# Nanobody edits against ribosomal protein eL30

Target, large ribosomal subunit protein eL30 from Thermoprotei: MSSKTVSLDDEIRLLIKTGKVIIGAKRAVRALKIGKAKGVVIADKIPPWIEGDVLYYAKLGGVKVIRYGKTSYELGTTCGKPFPISTIAILDPGESRLLEEGE

Starting nanobody (VHH), residues numbered sequentially along the chain: QVQLQESGGGLVQAGGSLRLSCTASGRTSSLYYVGWFRQAPGKEREFVATVFLPNGATDYADSVKGRFTISRDNAKNTVYLQMNSLKPEDTAVYYCAADDEKDPPEGDQYEYWGQGTQVTVSS

A model of the two together, with the target as the first chain:
Amino acid sequence: MSSKTVSLDDEIRLLIKTGKVIIGAKRAVRALKIGKAKGVVIADKIPPWIEGDVLYYAKLGGVKVIRYGKTSYELGTTCGKPFPISTIAILDPGESRLLEEGE
Amino acid sequence: QVQLQESGGGLVQAGGSLRLSCTASGRTSSLYYVGWFRQAPGKEREFVATVFLPNGATDYADSVKGRFTISRDNAKNTVYLQMNSLKPEDTAVYYCAADDEKDPPEGDQYEYWGQGTQVTVSS
């Protein structure tokens, strides 16, 4: 109701519903290393060594990094989980437009 | 480096209750999640419940909400699954699983697994 365009939260919800993801910093970095990830979402204020690895392997693979801009608890809630989520690797965006230009 | 031991399985009549226990040993301080999965003959393993150890937050499969309760006892390195109002379709081998990543595992991507305990609910 309050938005005419699909918000980042809504795109992430659609990703979870229609796409294929890997959740977890260690698991996401592994997906980036082997070239399975097509994109990666990271929460704000994650450990520097995790962020460093994600950015390095995403750059190496030409993979888009989407900065959520909110805490891992907020990302967890958006994903429908009562748990903190720092990192989501996108294997298949499904109907989500997170990986499209001009988002 | 983490071993999980389930206990408490058995035979119970429909409508009854059973409590499963999962005791962790080894490098238990590295664990963030302990949860339960189950597998009936001829079916895929399915998620039942999990608990985030640092703050006790829980999540449940829709099929067990309101009937099953997961809880923890950090002093005993033990997680419990209280199963009430049991139905024949709850019959399965129940597996304890644990994971050492702070982000929740997707599906059954838990690192450590117990050997399972049989729960049989008779009609």
């Amino acid at each position: 109701m309050s938005s005419k365009t699909v918000s980042l939260d809504d795109e992430i919800r659609l990703l979870i519903k229609t796409g294929k993801v890997i959740i977890g910093a260690k698991r996401a970095v592994r997906a980036l290393k082997i070239g399975k990830a097509k994109g990666v979402v990271i929460a704000d204020k994650i450990p520097p060594w995790i962020e460093g690895d994600v950015l390095y392997y995403a750059k190496l693979g030409g993979v888009k990094v989407i900065r959520y801009g909110k805490t891992s608890y907020e990302l967890g809630t958006t994903c429908g989980k009562p748990f903190p989520i720092s990192t989501i690797a996108i294997l298949d965006p499904g109907e989500s437009r997170l990986l499209e230009e001009g988002e | 480096q983490v071993q999980l031991q389930e206990s408490g399985g058995g035979l119970v009549q429909a409508g009854g209750s059973l409590r499963l226990s999962c005791t962790a040993s080894g490098r238990t301080s590295s664990l963030y999640y302990v949860g339960w999965f189950r597998q009936a003959p001829g079916k895929e393993r399915e998620f039942v419940a999990t608990v985030f150890l640092p703050n006790g937050a829980t999540d449940y499969a829709d099929s067990v909400k309101g009937r099953f309760t997961i809880s923890r006892d950090n002093a005993k390195n033990t997680v419990y699954l209280q199963m009430n109002s049991l139905k024949p379709e709850d019959t399965a081998v129940y597996y304890c699983a644990a994971d050492d990543e702070k982000d929740p595992p997707e599906g059954d991507q838990y690192e450590y697994w117990g050997q399972g305990t049989q729960v049989t609910v008779s009609s």

All structures and binding effects on this page are computed predictions; nothing here has been measured in a laboratory.

## The tip of CDR3

Lys102→Glu with Pro104→Phe, predicted binding outlook: likely positive. Both edits enter the template. In the start, Lys102 rests on the target's Pro84, and Pro104 sits against its Ile23, Phe83 and Ile85. Glu102 keeps Pro84 and adds a hydrogen bond to the target's Tyr73. Phe104 covers target Lys81 and Phe83, and its backbone hydrogen-bonds with the backbone of Pro84. An aromatic ring plausibly suits the Phe83 surface, but the edits came together, so neither can be credited alone.

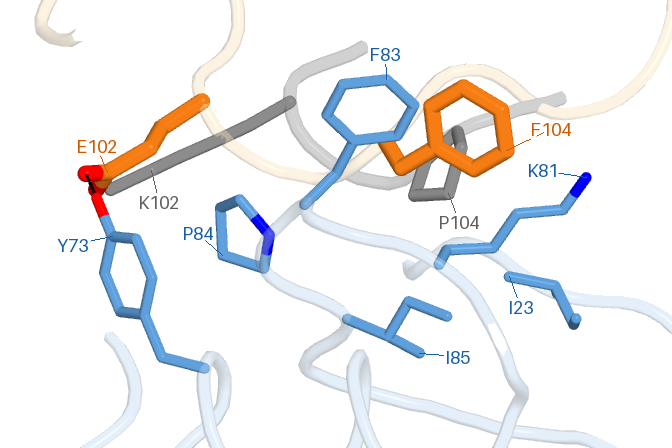
Close-up of Pro104→Phe and Lys102→Glu (old side chains gray, new ones orange) beside target residues in blue, including Tyr73, Phe83 and Pro84. Dashes in these pictures mark polar contacts in a single prediction; a bond that most other predictions lack is treated as absent in the text.

The Asp103→Glu variant: a predicted drop, binding the target worse than the template, which stays unchanged. Asp103's side chain hydrogen-bonds to the backbone of target Ala25 and Ser86, and to the Ser86 side chain. Glu103 keeps all of these and even touches Ala25 and Ile85 as well. The contacts therefore don't explain the loss; the longer side chain may simply fit less comfortably.

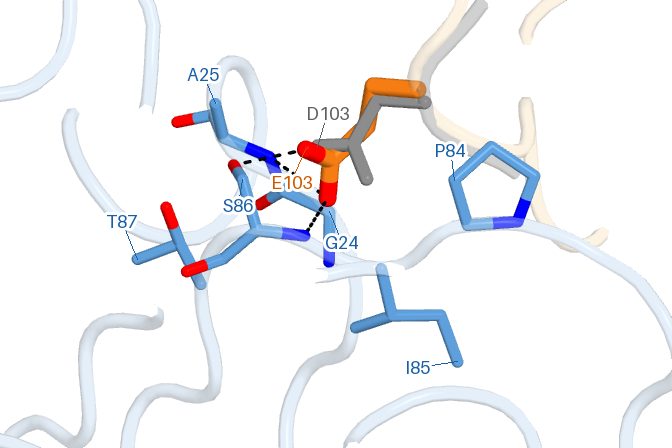
Close-up of Asp103→Glu, with target residues Ala25, Ile85 and Ser86 among those drawn.

It is the Phe104→Leu variant that is assessed here, and its predicted binding is far weaker than the template's. The edit is not kept. Leu104 still touches the target's Phe83 but loses Lys81 and the backbone hydrogen bond with Pro84. Nearby, the binder's Glu106 comes away from target Ile23. Leucine has no aromatic ring and is smaller, which probably leaves this part of the target less well covered.

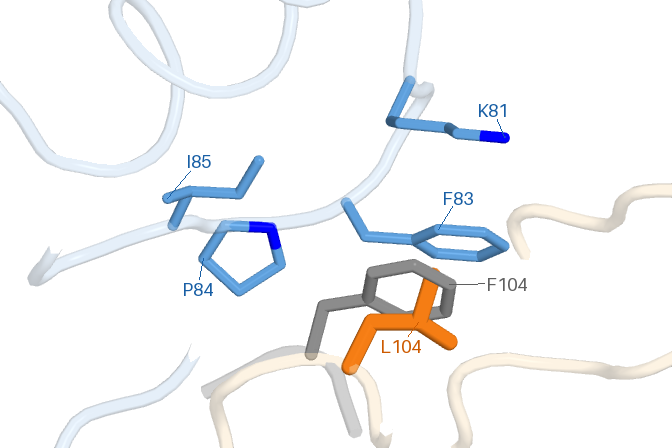
Close-up of Phe104→Leu, with target residues Lys81, Phe83, Pro84 and Ile85.

## CDR2 and the CDR3 stem

It would seem that Phe52→Ile with Phe104→Leu leaves predicted affinity for the target much lower, so the template stands. In it, Phe52 lies against the target's Tyr73, Phe83 and Pro84. The model gives no trustworthy placement for the double variant, so there are no new contacts to compare. Leu104 is already predicted to be costly alone, and what Ile52 adds can't be separated from it.

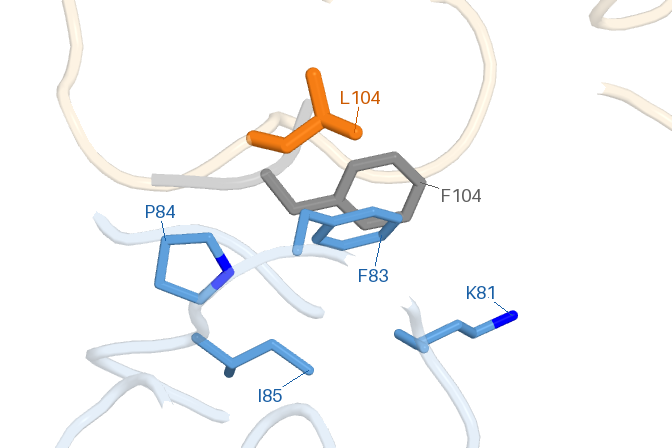
Close-up of Phe104→Leu from the double variant, with target residues Lys81, Phe83, Pro84 and Ile85.

What Glu106→Arg with Gln109→Lys produces, where the target is concerned, is weaker predicted binding. Neither edit is carried forward. Arg106 stays against target Ile23, as Glu106 did. Lys109 keeps Gln109's contact with target Arg27 and gains a hydrogen bond to it through its own backbone. Elsewhere, Ala57 leaves target Pro82 and Glu102 loses its bond to Tyr73. Two added positive charges probably sit poorly near the basic Arg27.

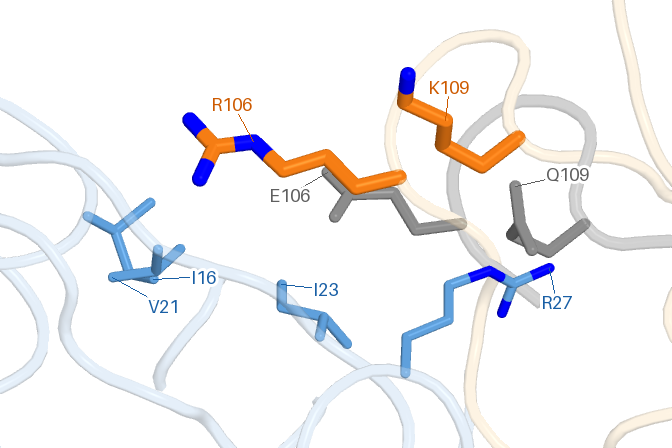
Close-up of Glu106→Arg and Gln109→Lys, with target residues Ile23 and Arg27 among those drawn.

Ala57→Tyr, predicted binding outlook: likely negative. The template keeps Ala57. Both side chains rest on the target's Pro82. With Tyr57, Glu101 gains a hydrogen bond to the backbone of target Lys26 and Asp103 one to that of Thr87, while Glu102 loses its bond to Tyr73. That mixed exchange doesn't clearly explain the result, though tyrosine's bulk may be awkward here.

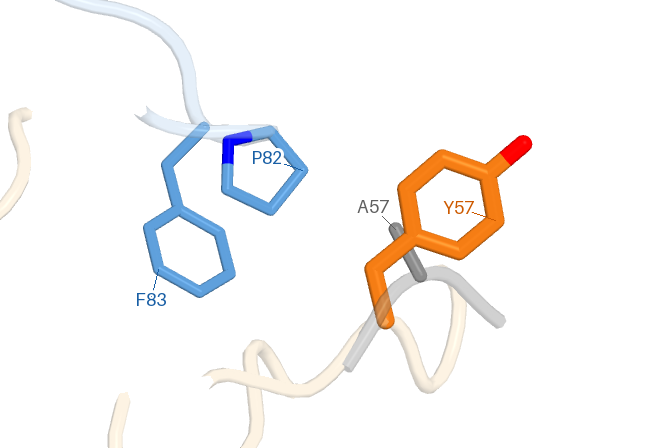
Close-up of Ala57→Tyr, with target residues Pro82 and Phe83.

The Gln109→Gly variant: a predicted keeper, binding the target better than the template, and Gly109 joins it. Gln109 packed against target Arg27; Gly109 instead makes a hydrogen bond to Lys26 through its backbone. Next door, the binder's Asp108 now forms salt bridges with target Arg27 and Arg30, and Phe104 also reaches Ile85. Removing the side chain at 109 may make room for Asp108's favorable charge pairing.

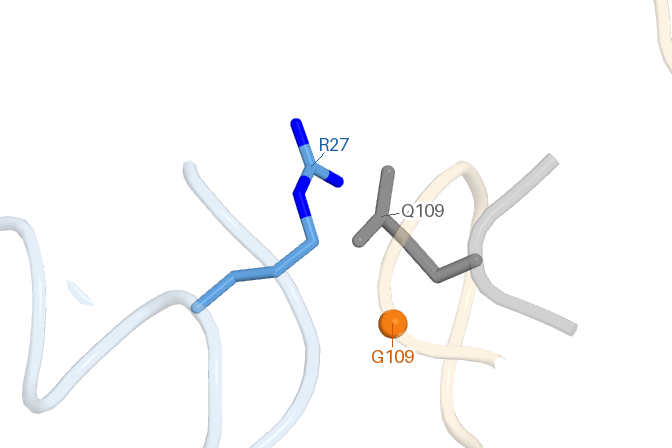
Close-up of Gln109→Gly beside target residue Arg27.

## Around target Tyr73, Lys81 and Ser86

It is the Glu102→Phe variant that is assessed here, and its predicted binding is far weaker than the template's. Glu102 remains. Phe102 lies on the target's Tyr73 and Pro84 but can't replace the glutamate's hydrogen bond to Tyr73. Phe104 also loses Ile85, and Asp108 its salt bridge with Arg30. The likely problem is the exchange of a charged, hydrogen-bonding group for a purely greasy one.

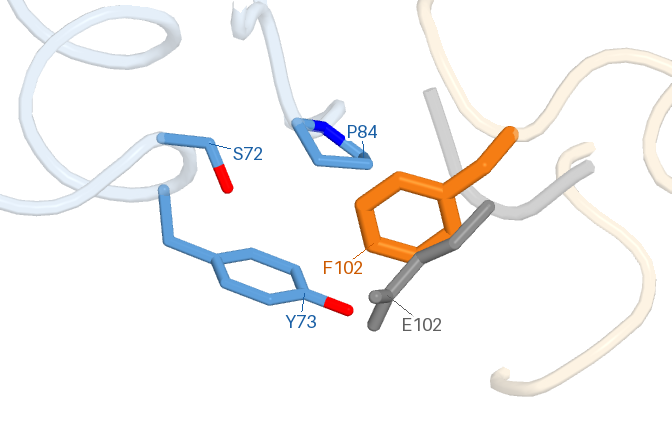
Close-up of Glu102→Phe, with target residues Ser72, Tyr73 and Pro84.

It would seem that Asp59→Thr with Glu111→Trp leaves predicted affinity for the target much lower, and the template is unchanged. Asp59 forms a salt bridge with target Lys81 and touches Phe83; Thr59 keeps only Phe83. At 111, contact with target Lys26 is marginal before and after. Losing the negative charge opposite Lys81 is a reasonable suspect, but the pair doesn't isolate it.

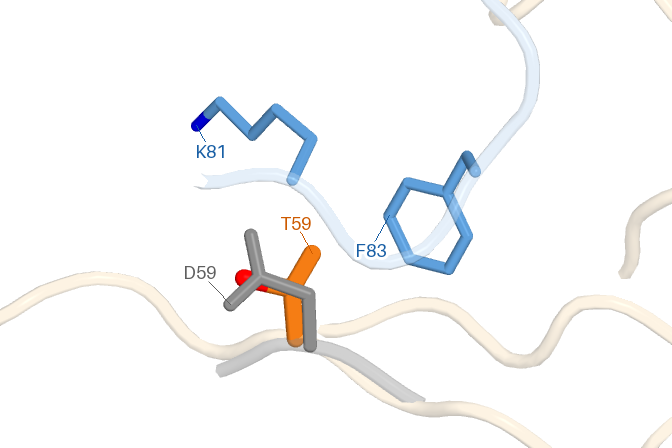
Close-up of Asp59→Thr, with target residues Lys81 and Phe83.

What Asp103→Trp with Glu111→Leu produces, where the target is concerned, is much weaker predicted binding. Both edits are set aside. Trp103 spreads over target Pro47, Pro84 and Ser86 but gives up Asp103's hydrogen bonds to Ala25 and Ser86. Residue 111 again only grazes Lys26. The binder's Glu106 also trades its salt bridge with target Arg27 for one with Lys81. The large tryptophan probably can't stand in for a small, acidic hydrogen-bonding group, though the edits were not tested apart.

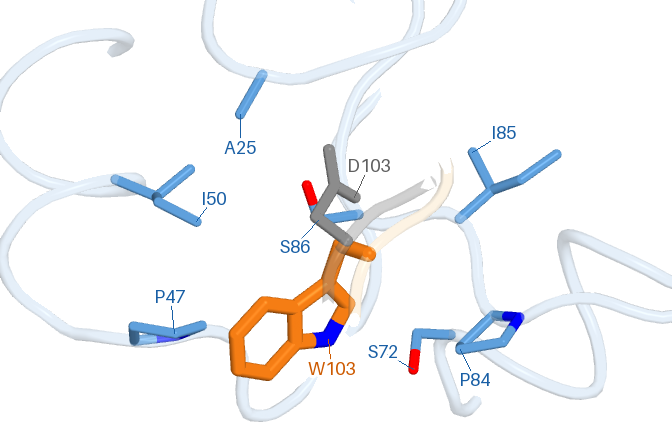
Close-up of Asp103→Trp, with target residues Ala25, Pro47 and Ser86 among those drawn.

Asp59→Arg with Asp103→Glu, predicted binding outlook: likely strongly negative. The template keeps both aspartates. No dependable pose emerges, so the new contacts are unknown. Glu103 alone is already predicted to weaken binding. Arg59 would place a positive charge where Asp59 pairs with target Lys81, a plausible source of repulsion.

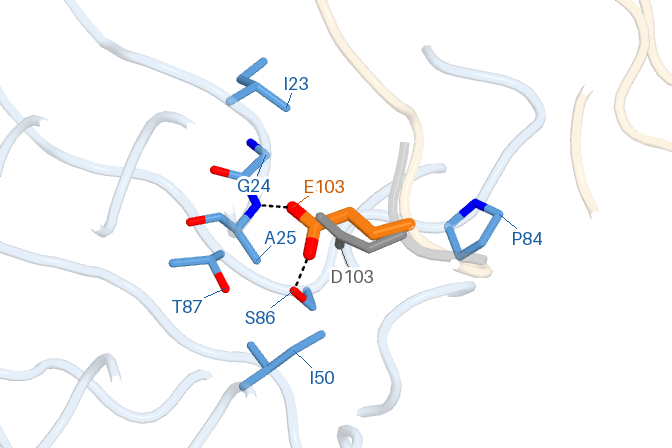
Close-up of Asp103→Glu from the double variant, with target residues Ala25, Ser86 and Thr87 among those drawn.

## From target Lys26 to target Phe83

The Asp99→Val, Gly109→Thr variant: a predicted drop, binding the target far worse. The template retains Asp99 and Gly109. Asp99's salt bridge with target Lys26 vanishes, and Val99 finds no steady partner. Thr109 touches Lys26 but lacks the backbone hydrogen bond that Gly109 makes. Glu101 and Phe104 lose contacts too. An uncharged valine can't pair with Lys26, which may account for part of the loss.

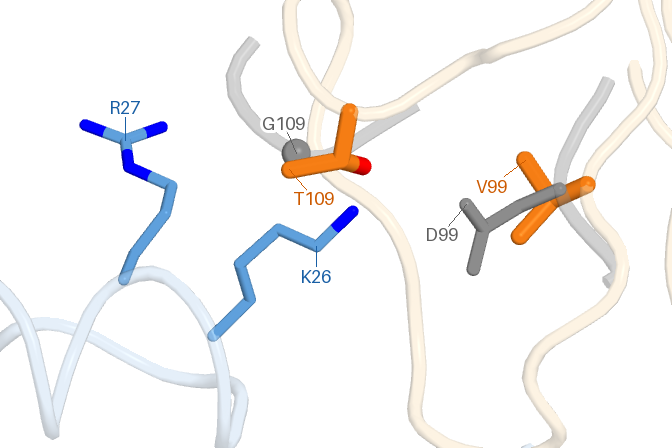
Close-up of Gly109→Thr and Asp99→Val, with target residues Lys26 and Arg27.

It is the Tyr33→Trp, Ala57→Ser variant that is assessed here, and its predicted binding is far weaker than the template's. Neither edit is adopted. Trp33 still rests on target Phe83, as Tyr33 does, and Ser57 even adds a hydrogen bond to the backbone of Pro82. Yet Thr50 comes off Phe83, and Phe104 loses Lys81 and Ile85. The bulkier tryptophan may disturb its neighbors, but the pair leaves this open.

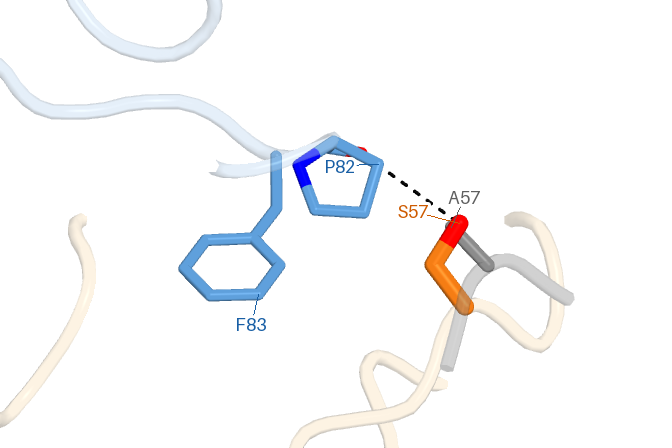
Close-up of Ala57→Ser, with target residues Pro82 and Phe83.

It would seem that Tyr33→Phe with Phe104→Tyr leaves predicted affinity for the target higher, and both edits join the template. Each new residue keeps its predecessor's contacts: Phe33 on target Phe83; Tyr104 on Lys81, Phe83 and Ile85, with the backbone bond to Pro84. The changes lie elsewhere. Glu101 now hydrogen-bonds to target Trp49, and Glu111 forms a salt bridge with Lys26, while Gly109 loses its bond there. Both positions stay aromatic, which seems to suit Phe83; which edit helps is unresolved.

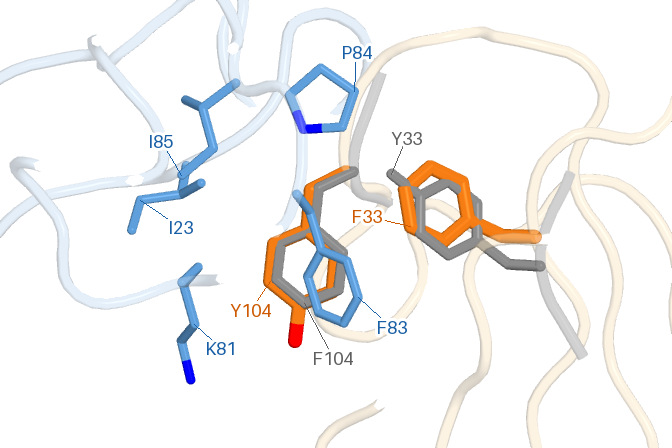
Close-up of Phe104→Tyr and Tyr33→Phe, with target residues Lys81, Phe83 and Pro84 among those drawn.

What Asp100→Glu with Glu106→Arg produces, where the target is concerned, is much weaker predicted binding. The template holds. Asp100 forms a salt bridge with target Lys26, whereas Glu100 has no lasting contact. Arg106 touches Ile23 and Arg27 but replaces Glu106's salt bridge to Arg27 with two like charges close together. That repulsion is a likely contributor, though not an isolated one.

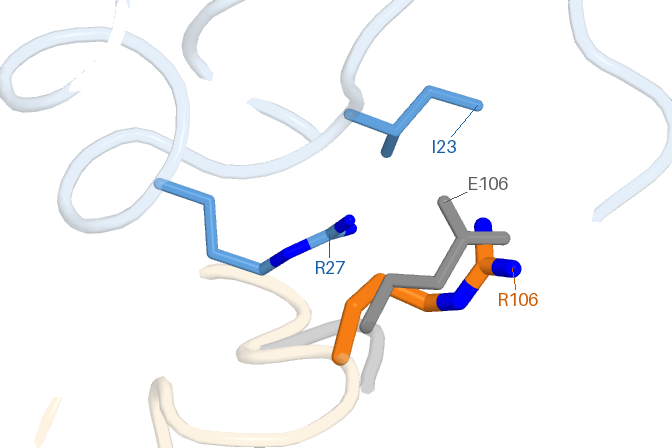
Close-up of Glu106→Arg, with target residues Ile23 and Arg27.

Phe52→Lys, predicted binding outlook: likely strongly negative. Phe52 stays in the template, where it covers the target's Tyr73, Phe83 and Pro84. The lysine variant has no reliable predicted placement, so its contacts can't be read. A charged, flexible chain is probably a poor substitute for an aromatic ring on this surface.

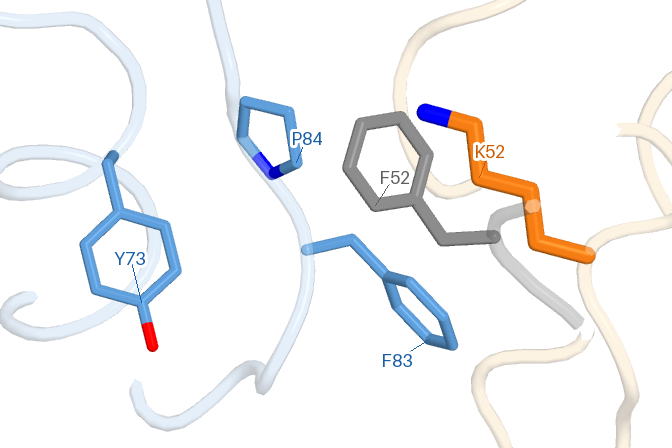
Close-up of Phe52→Lys, with target residues Tyr73, Phe83 and Pro84.

The Glu101→Pro variant: a predicted drop, binding the target far worse than the template, which keeps Glu101. The glutamate packs against target Trp49 and hydrogen-bonds to it; Pro101 has only marginal contact with Lys26. Asp108 also loses its salt bridges with Arg27 and Arg30. Proline's side chain can neither hydrogen-bond nor carry charge, which probably matters here.

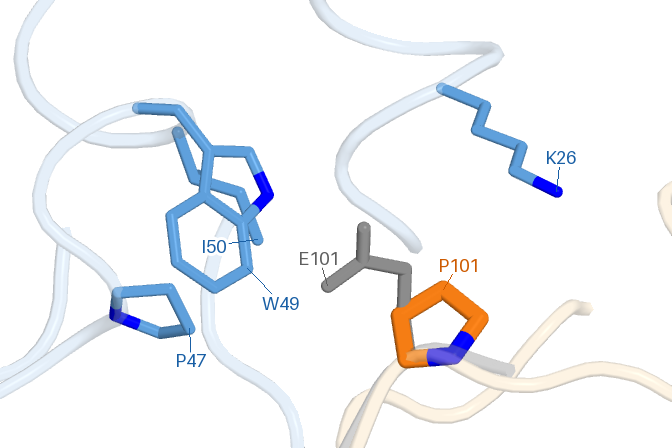
Close-up of Glu101→Pro, with target residues Lys26, Pro47, Trp49 and Ile50.

It is the Phe33→Leu variant that is assessed here, and its predicted binding is far weaker than the template's. Phe33 remains. It packs on target Phe83, but the leucine variant yields no pose worth interpreting. Loss of the aromatic ring is the simplest explanation.

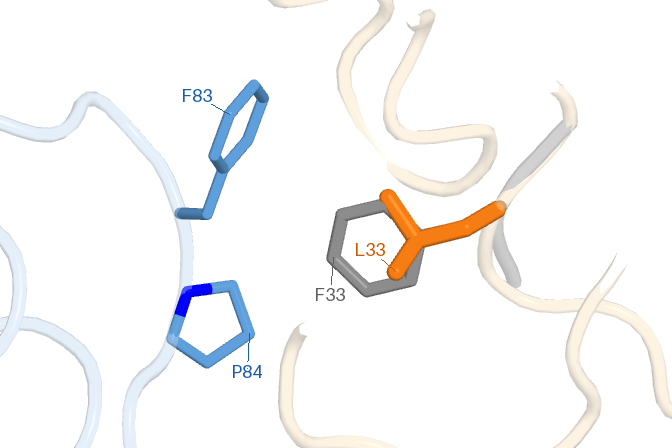
Close-up of Phe33→Leu, the variant laid onto the earlier design's pose, with target residues Phe83 and Pro84.

It would seem that Glu102→Asp with Glu106→Leu leaves predicted affinity for the target much lower, and neither edit is taken up. Asp102 loses the hydrogen bond to target Tyr73 and scarcely meets Pro84. Leu106 packs on Ile23 and bonds to Arg27 through its backbone, but the salt bridge to Arg27 is gone. Aspartate's shorter reach may contribute, alongside the charge lost at 106.

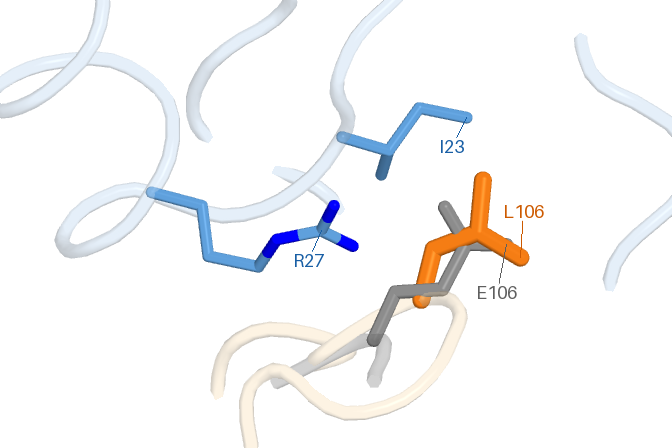
Close-up of Glu106→Leu, with target residues Ile23 and Arg27.

The best design overall carries Tyr33→Phe, Lys102→Glu, Pro104→Tyr and Gln109→Gly, and is predicted to bind far better than the start: QVQLQESGGGLVQAGGSLRLSCTASGRTSSLYFVGWFRQAPGKEREFVATVFLPNGATDYADSVKGRFTISRDNAKNTVYLQMNSLKPEDTAVYYCAADDEEDYPEGDGYEYWGQGTQVTVSS

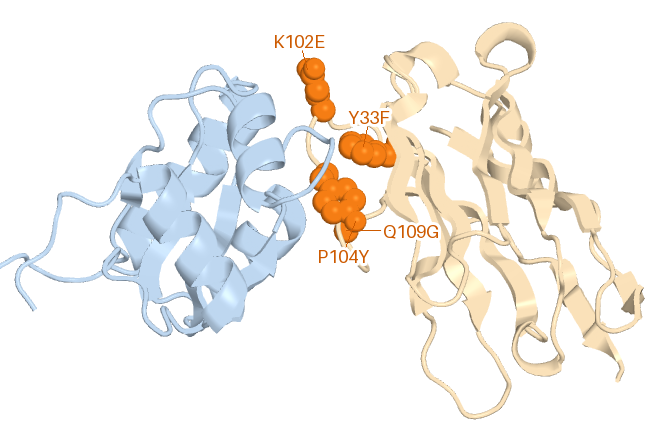
The whole final complex, target pale blue and nanobody pale orange, with the side chains that differ from the start shown as orange spheres.

## What eL30 wants from a binder

The predictions favor aromatic residues at 33, 52 and 104, gathered around the target's Phe83. Leucine at 33 or 104, and lysine at 52, are each costly alone. Aromaticity isn't a guarantee: Trp33 fares badly, though only alongside Ser57.

They also favor acidic residues facing the target's basic ones: Asp59 toward Lys81, Asp99 and Asp100 toward Lys26, Glu106 toward Arg27, and Asp108 toward Arg27 and Arg30. Most of the evidence at 59, 99, 100 and 106 comes from paired edits, and 108 was never edited, so this is a pattern rather than proof. Avoid adding positive charge here.

Acid size appears to matter too. Asp103 is preferred to glutamate, which is worse even alone. Glu102 suits Tyr73 and Pro84 better than phenylalanine does; aspartate there was tested only in a pair. Glu101 is favored over proline beside Trp49.

Finally, keep 57 and 109 small. Tyr57 is worse alone, and Gly109 improves on glutamine alone. Small size is not sufficient at 57, however, since Ser57 appears only in a pair that does much worse.